# Designing a minibinder against UPF0178 protein B5E75_13280

Target, UPF0178 protein B5E75_13280 from Bacillota (possibly one domain of it): MRILVDGDATPYKDEIYSLTKTYHIEMHVYVDYAHILKDVPYQVIECDIGHDSVDLFLLSHLQKQDILITQDYGLAALALGKGAYILHISGMEITSQNIDELLLRRYIGAHQRKSGKHIKGPSKQTQEDKQYFLAQLENLLKKLNR

Starting binder, 71 residues: MLEVLDVDPERLSFAVRRGRVTLRVTRLSKDRVRFETEYDGKRGEYEAPLTRDSLFDAMFRFVLLSLEAQQ

In silico complex, binder last:
Amino acid sequence: MRILVDGDATPYKDEIYSLTKTYHIEMHVYVDYAHILKDVPYQVIECDIGHDSVDLFLLSHLQKQDILITQDYGLAALALGKGAYILHISGMEITSQNIDELLLRRYIGAHQRKSGKHIKGPSKQTQEDKQYFLAQLENLLKKLNR
Amino acid sequence: MLEVLDVDPERLSFAVRRGRVTLRVTRLSKDRVRFETEYDGKRGEYEAPLTRDSLFDAMFRFVLLSLEAQQ
Repeated sequence: MRILVDGDATPYKDEIYSLTKTYHIEMHVYVDYAHILKDVPYQVIECDIGHDSVDLFLLSHLQKQDILITQDYGLAALALGKGAYILHISGMEITSQNIDELLLRRYIGAHQRKSGKHIKGPSKQTQEDKQYFLAQLENLLKKLNR
Repeated sequence: MLEVLDVDPERLSFAVRRGRVTLRVTRLSKDRVRFETEYDGKRGEYEAPLTRDSLFDAMFRFVLLSLEAQQ
């Protein structure tokens, strides 16, 4: 069991790493070349800039029972199809039971911009948001780490 | 249940299946991708830029078709 992090705009990498040490789990962070992370204790997997999707590269290496951290619902849906567990950066687990609704909500949000009201852009992250995410990640790790 | 099949890491290609609906994704070049949908012998295909938006759109269309096919 490993944790794969969609490195594009994913926060909390150091805190995620601390949990992986506690549970003795590998952590792999997928980034494009423009976001090369240096001097970090976790493995960084570099992808081509501008021509390859991080999504396709990550998906090709994803294994059953891996944990994927991402905010991309398209990647999440594909990862579910490979038997992975998905935690959104909000702390919500993405499952076969909610993925259809999440994809639909995203499309509705995009189309509602024509009516002049924004479904809401990215929120500022708070300390409370971080603590909730880390609690949800730890709960998932405890559930899966038997 | 959604299944991912035929993964080719070097070509970044795979298929997704749920019930009777299949979506095949084939990388054509560094920045182009082909999407092929099949349901009950009906086939459709199109090419798009290889981006997160095009992948998301393809997955959304696949999910809609798979829900319709369950009727």

The target site combines hydrophobic surface, around Leu56, Leu59 and Leu78 and around Leu103, Leu104 and Tyr107, with the acidic residues Asp55, Asp72 and Asp100. The binder meets it mainly with a helix and its first two strands.

All structures and outcomes here are computed predictions, not laboratory measurements. Each round alters the incumbent, the best design so far, and is judged against it.

## The binder helix and its surroundings

Problem 1. Binder Arg18, in the second strand, forms a salt bridge with target Asp100, and helix residue Phe60 rests on target Leu103, Leu104 and Tyr107. Evaluate the effect of Arg18→Lys with Phe60→Tyr on predicted affinity.

Solution. Predicted affinity decreases, and the starting design stays. No reliable pose emerges. Lysine's shorter reach or a hydroxyl on a hydrophobic patch could be responsible.

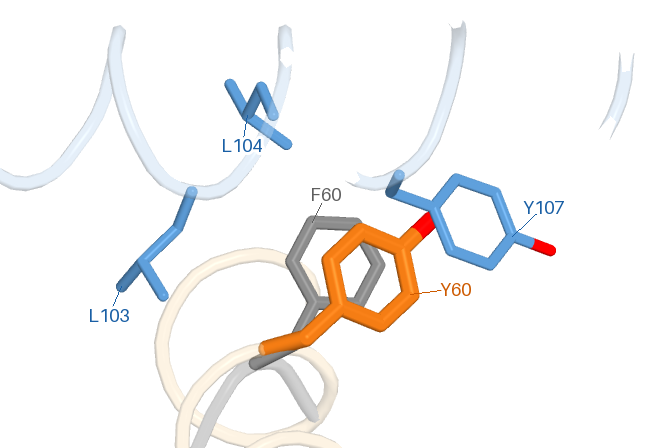
Phe60→Tyr beside target Leu103, Leu104 and Tyr107, with the old side chain gray, the new one orange and target residues blue. Only one of the repeated predictions is pictured each time, with dashes for its possible hydrogen bonds; the description keeps to bonds found in a majority of the models.

Problem 2. Arg61, on the binder helix, has no consistent target contact. Does Arg61→Asn weaken binding?

Solution. Yes, it is predicted to, and the binder's placement becomes uncertain. Contacts do not explain this, though asparagine is generally a poorer helix former.

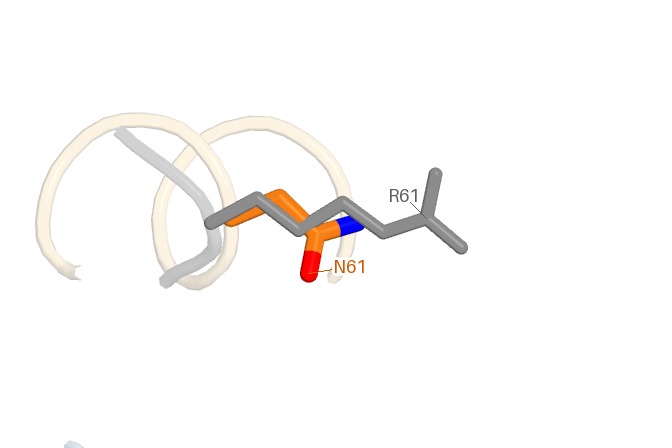
Arg61→Asn, with no target residue close enough to draw.

Problem 3. Binder Arg52, early in the helix, forms salt bridges with target Asp6, Asp55 and Asp72. What happens to binding with Arg52→Ala?

Solution. Predicted binding gets weaker, with no dependable pose. The acidic cluster probably needs a positive partner, which alanine cannot supply.

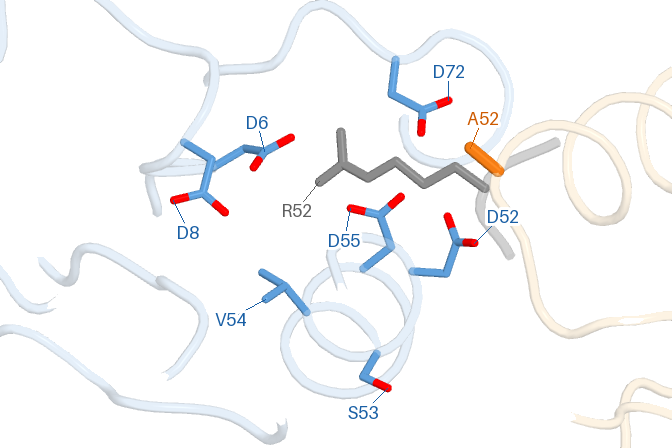
Arg52→Ala amid target residues including Asp6, Asp55 and Asp72.

Problem 4. On the binder helix, Phe56 lies against target Leu103, Arg106 and Tyr107, and Phe60 against Leu103, Leu104 and Tyr107. Does Phe56→Asp with Phe60→Glu make this a weaker binder?

Solution. Yes, weaker in the prediction, which cannot place it confidently. Carboxylates are costly to strip of water and probably suit this largely hydrophobic patch poorly.

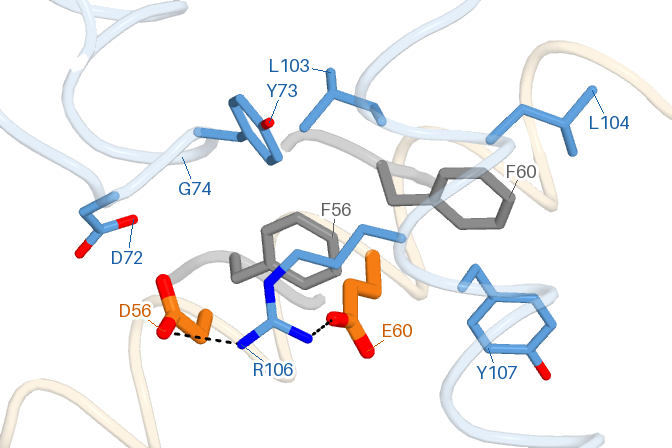
Phe56→Asp and Phe60→Glu near target Leu103, Leu104, Arg106 and Tyr107.

Problem 5. Binder Leu67, late in the helix, only grazes target Asp100. Evaluate the effect of Leu67→Arg on affinity.

Solution. Predicted affinity increases, and this design becomes the incumbent. Arg67 lies against Asp100 and forms a salt bridge with it. A long, positive side chain apparently makes use of a charge that leucine cannot.

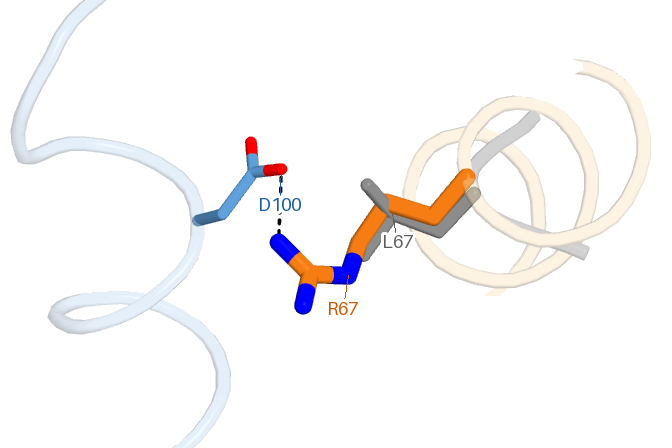
Leu67→Arg beside target Asp100.

Problem 6. In the incumbent's helix, Arg52 pairs with target Asp6, Asp8, Asp55 and Asp72, while Met59 touches target Gly74, Ala77 and Leu78. Does Arg52→Lys with Met59→Leu weaken binding?

Solution. No, it strengthens predicted binding, and both substitutions carry forward. Lys52 bridges to Asp55 and Asp72, and Leu59 sits on Gly74 and Leu78. Binder Val4 gains target Leu78, while binder Leu55 leaves Asp55. Lysine preserves the charge and leucine may fit more snugly, but neither can be credited alone.

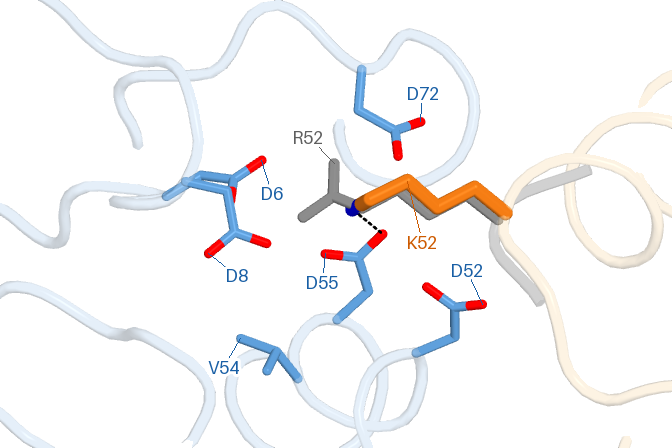
Arg52→Lys near target Asp6, Asp8, Asp55 and Asp72.

Problem 7. Binder helix residue Leu55 now touches target Leu78, and Arg67 pairs with target Asp100. What happens to binding with Leu55→Phe and Arg67→Pro?

Solution. Modelled binding gets much weaker, and the pose is unresolved. Proline cannot form the salt bridge and tends to disrupt helices, while phenylalanine may crowd its neighbors.

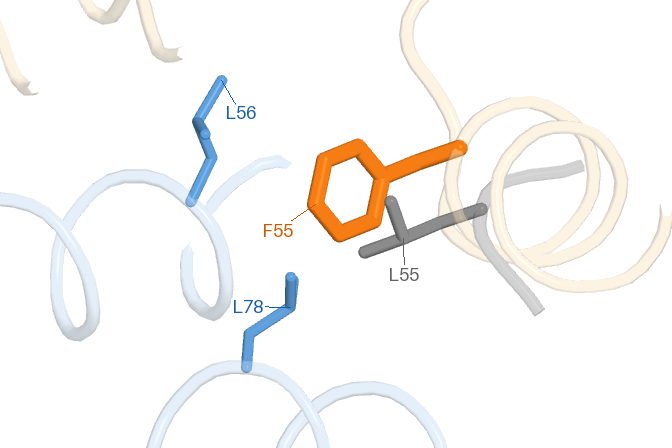
Leu55→Phe beside target Leu56 and Leu78.

## Strands and loops alongside the helix

Problem 8. Binder Arg27, in the third strand, and Lys30, in a loop, each just brush target Ile49 and Ser53. Does Arg27→Asp with Lys30→Arg make this a weaker binder?

Solution. Yes, it is predicted to be far weaker. Asp27 has no lasting target contact, and Arg30 skims target His51. Such faint contacts hardly explain the loss, although charge reversal near an acidic site may contribute.

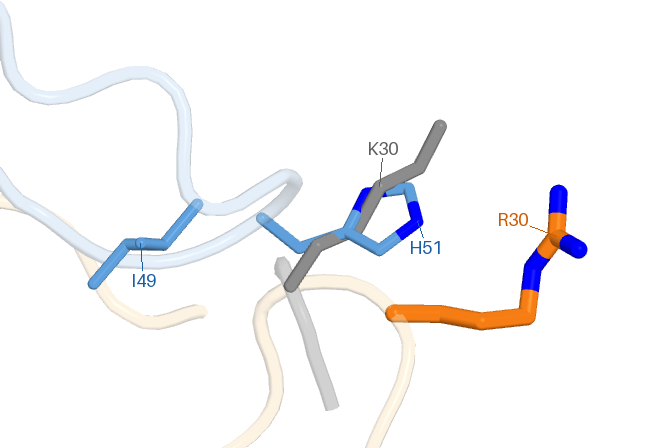
Lys30→Arg near target Ile49 and His51.

Problem 9. In the binder's second strand, Phe14 covers target Leu56, Leu59 and Leu78, and Arg18 pairs with target Asp100. Evaluate the effect of Phe14→Met with Arg18→Phe on affinity.

Solution. Computed affinity decreases sharply, leaving no trustworthy pose. Losing the ring's broad packing surface at position 14, the salt bridge at 18, or both may be the cause.

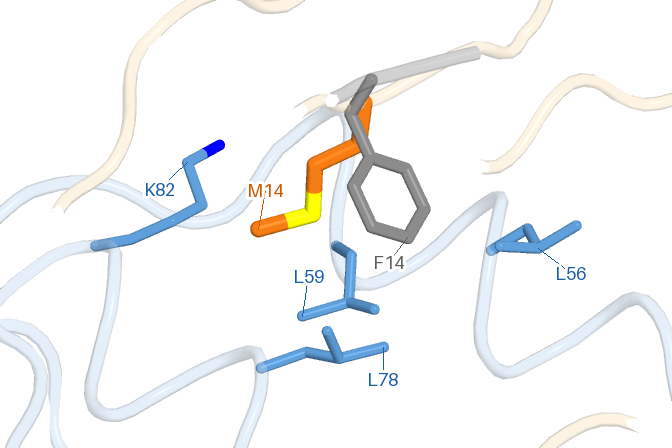
Phe14→Met among target Leu56, Leu59, Leu78 and Lys82.

Problem 10. Binder Leu12, in the second strand, contacts target Ile49, Leu56 and Phe57, while helix residue Phe56 meets target Leu103, Arg106 and Tyr107. Does Leu12→Arg with Phe56→Leu weaken binding?

Solution. Yes, greatly, according to the prediction. Arg12 finds no steady partner, and the new leucine keeps only Arg106. Binder Leu2 also loses target Ala77, and binder Phe60 and Val63 lose Leu103. Hydrophobic packing seems to loosen across the interface.

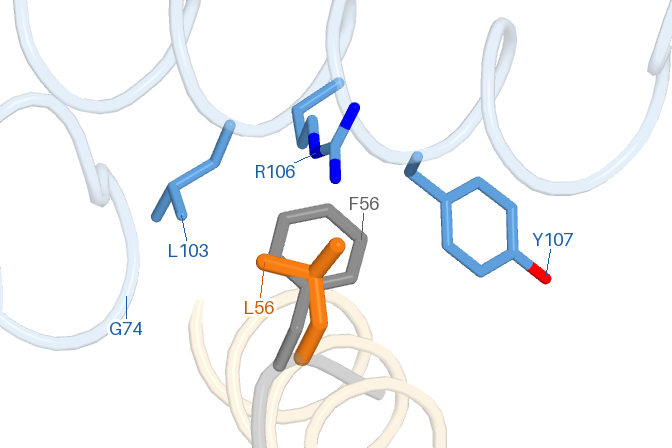
Phe56→Leu near target Leu103, Arg106 and Tyr107.

Problem 11. Binder Arg18 bridges to target Asp100, and binder Lys52 to target Asp55 and Asp72. What happens to binding with Arg18→Leu and Lys52→Arg?

Solution. Predicted binding gets far weaker, with no clear docking position. Earlier incumbents accommodate arginine at 52, so suspicion falls on removing the charge at 18, though this round does not isolate it.

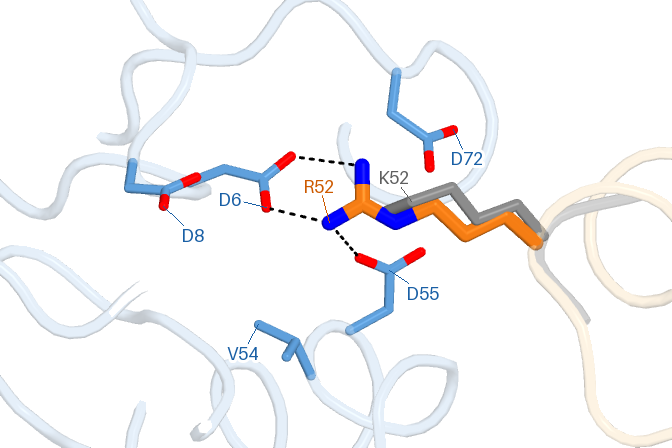
Lys52→Arg near target Asp6, Asp8, Asp55 and Asp72.

Problem 12. The incumbent still holds target Asp100 with Arg18, and target Leu103, Leu104 and Tyr107 with Phe60. Does Arg18→Leu with Phe60→Ala make it a weaker binder?

Solution. Yes, much weaker as modelled. Leu18 scarcely reaches Asp100, and Ala60 retains only Tyr107. Binder Val63, Leu64 and Arg67 pick up Leu104, but other contacts go, including the backbone hydrogen bond from binder Val4 to target Gly81. The binder may be shifting to fill the space the ring leaves.

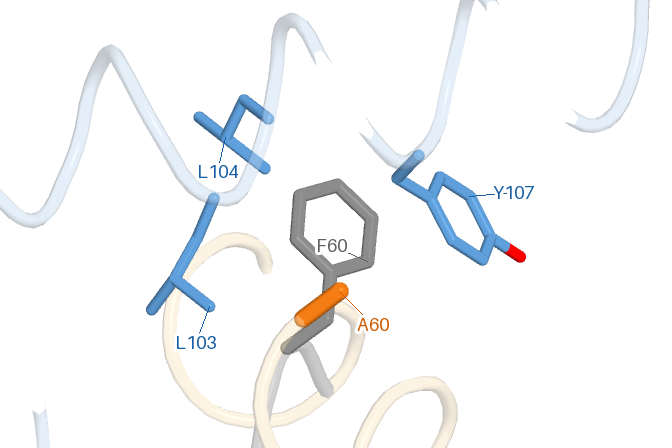
Phe60→Ala beside target Leu103, Leu104 and Tyr107.

Problem 13. Binder Arg27 lightly touches target Ile49 and Ser53, and binder Leu59 rests on target Gly74 and Leu78. Evaluate the effect of Arg27→Glu with Leu59→Glu on affinity.

Solution. Expected affinity decreases steeply, and no convincing complex emerges. Glu59 would probably bury a charge against nonpolar surface, and both substitutions make the binder more negative opposite an acidic site.

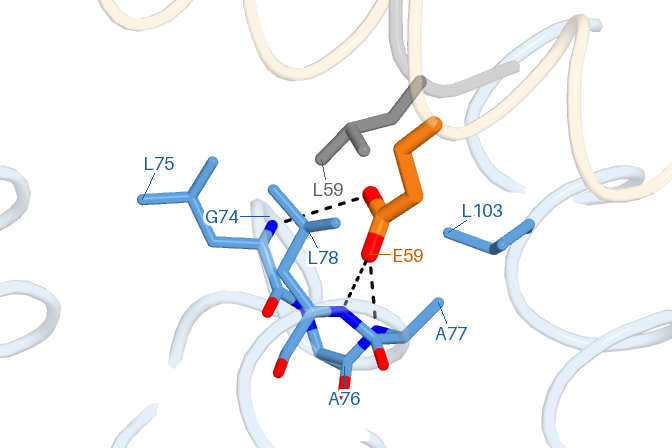
Leu59→Glu near target Gly74, Ala77, Leu78 and Leu103.

Problem 14. Binder Leu50, in the loop before the helix, touches target Leu56, while binder Phe60 covers target Leu103, Leu104 and Tyr107. Does Leu50→Pro with Phe60→Asp weaken binding?

Solution. Yes, the predicted loss is large and the pose uncertain. Aspartate likely mismatches the hydrophobic patch, and proline may distort the loop.

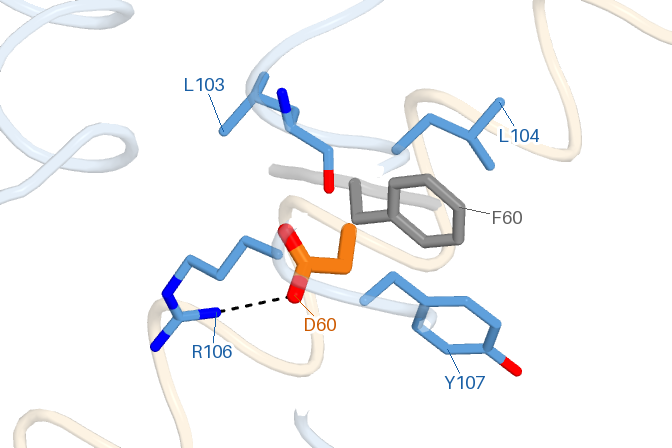
Phe60→Asp near target Leu103, Leu104, Arg106 and Tyr107.

## The loops and the second strand

Problem 15. Binder Glu10 sits in a loop without a regular target partner. What happens to binding with Glu10→Arg?

Solution. Computed binding gets weaker. Arg10 finds no regular partner either, so contacts offer no explanation. Extra positive charge is evidently not enough by itself.

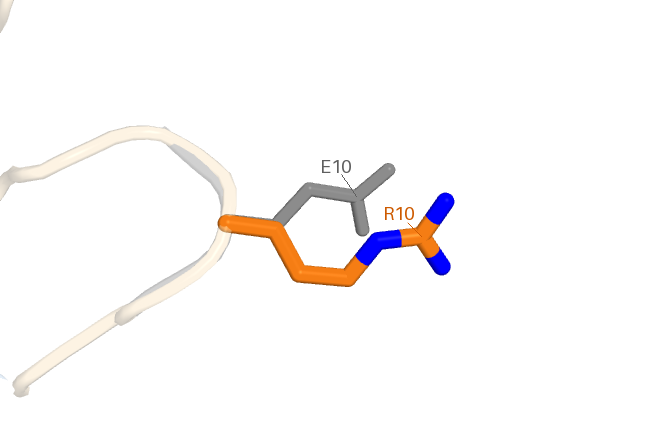
Glu10→Arg, with no target residue near enough to show.

Problem 16. Binder Leu2, in the opening loop, leans on target Ala77, and binder Arg18 pairs with target Asp100. Does Leu2→Gln with Arg18→His make this a weaker binder?

Solution. Yes, far weaker by prediction, with no settled pose. Histidine, shorter and mostly neutral, probably replaces arginine poorly, and glutamine may weaken the nonpolar contact.

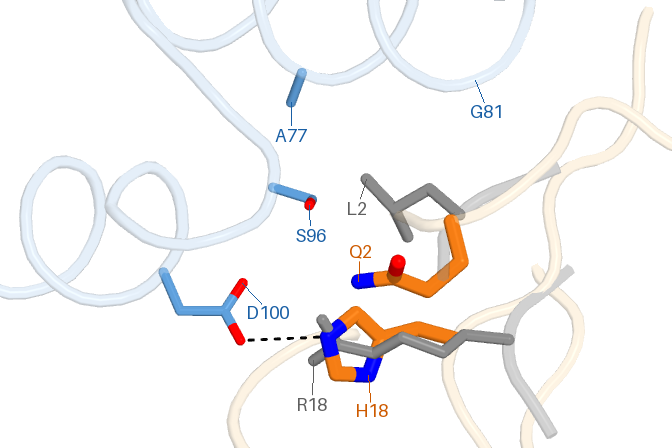
Leu2→Gln and Arg18→His with target Ala77, Gly81, Ser96 and Asp100.

Problem 17. Binder Phe14 lies on target Leu56, Leu59 and Leu78, and binder Leu50 on target Leu56. Evaluate the effect of Phe14→Tyr with Leu50→His on affinity.

Solution. Predicted affinity increases, and both substitutions join the incumbent. Tyr14 keeps target Leu59 and Leu78 and hydrogen-bonds to target Asp55, while His50 rests on target Ser53. Binder Val4 and Val7 gain target Leu59, and binder Leu55 regains Asp55. Binder Lys52 loses its Asp55 bridge, and binder Leu12 loses target Ile49. Tyrosine plausibly suits this boundary between hydrophobic and acidic surface, but its contribution cannot be separated from histidine's.

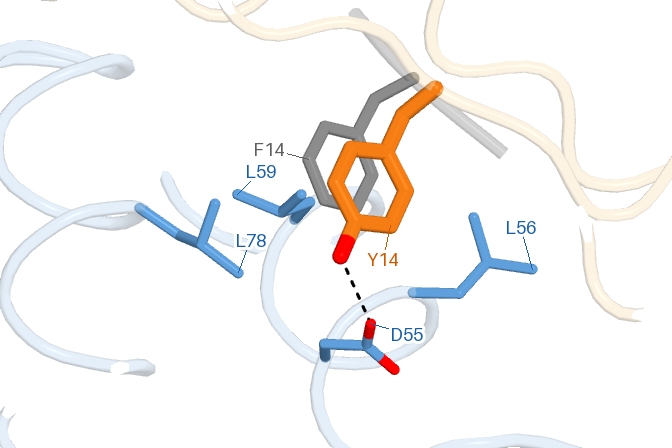
Phe14→Tyr among target Asp55, Leu56, Leu59 and Leu78.

## The whole interface

The best design comes from round 17 and carries Phe14→Tyr, Leu50→His, Arg52→Lys, Met59→Leu and Leu67→Arg. It is predicted to bind far better than the start, with a confidently modelled interface.

Final binder: MLEVLDVDPERLSYAVRRGRVTLRVTRLSKDRVRFETEYDGKRGEYEAPHTKDSLFDALFRFVLLSREAQQ

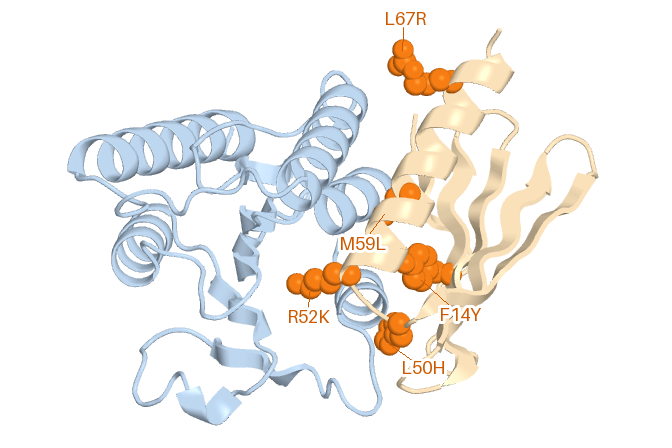
The final complex, with the target pale blue, the binder pale orange and side chains that differ from the start as orange spheres.

The predictions favor a hydrophobic center. Aromatic binder residues Phe56 and Phe60 cover the target surface around Leu103 and Tyr107, helped by Val63, and a nonpolar residue at binder position 59 meets target Gly74 and Leu78. On the strands, binder Leu12 covers target Leu56, Val4 makes a backbone hydrogen bond to target Gly81, and Tyr14 combines ring packing with a hydrogen bond to target Asp55.

Around that center, they favor positive side chains placed at the target's aspartates: lysine at binder position 52 for Asp72, and arginines at 18 and 67 for Asp100. Binder His50 and Arg27 meet the target loop from Ile49 to Ser53, the arginine through hydrogen bonds to its backbone.

The predictions disfavor charged or much smaller residues at the hydrophobic positions, acids at 27, proline at 50 or 67, replacing Arg18 and removing the charge at 52. Single substitutions support the positive charges at 52 and 67, whereas the other preferences rest on paired changes or modelled contacts and are less certain. Even binder positions without steady target contact, such as 10 and 61, can cost predicted affinity when changed.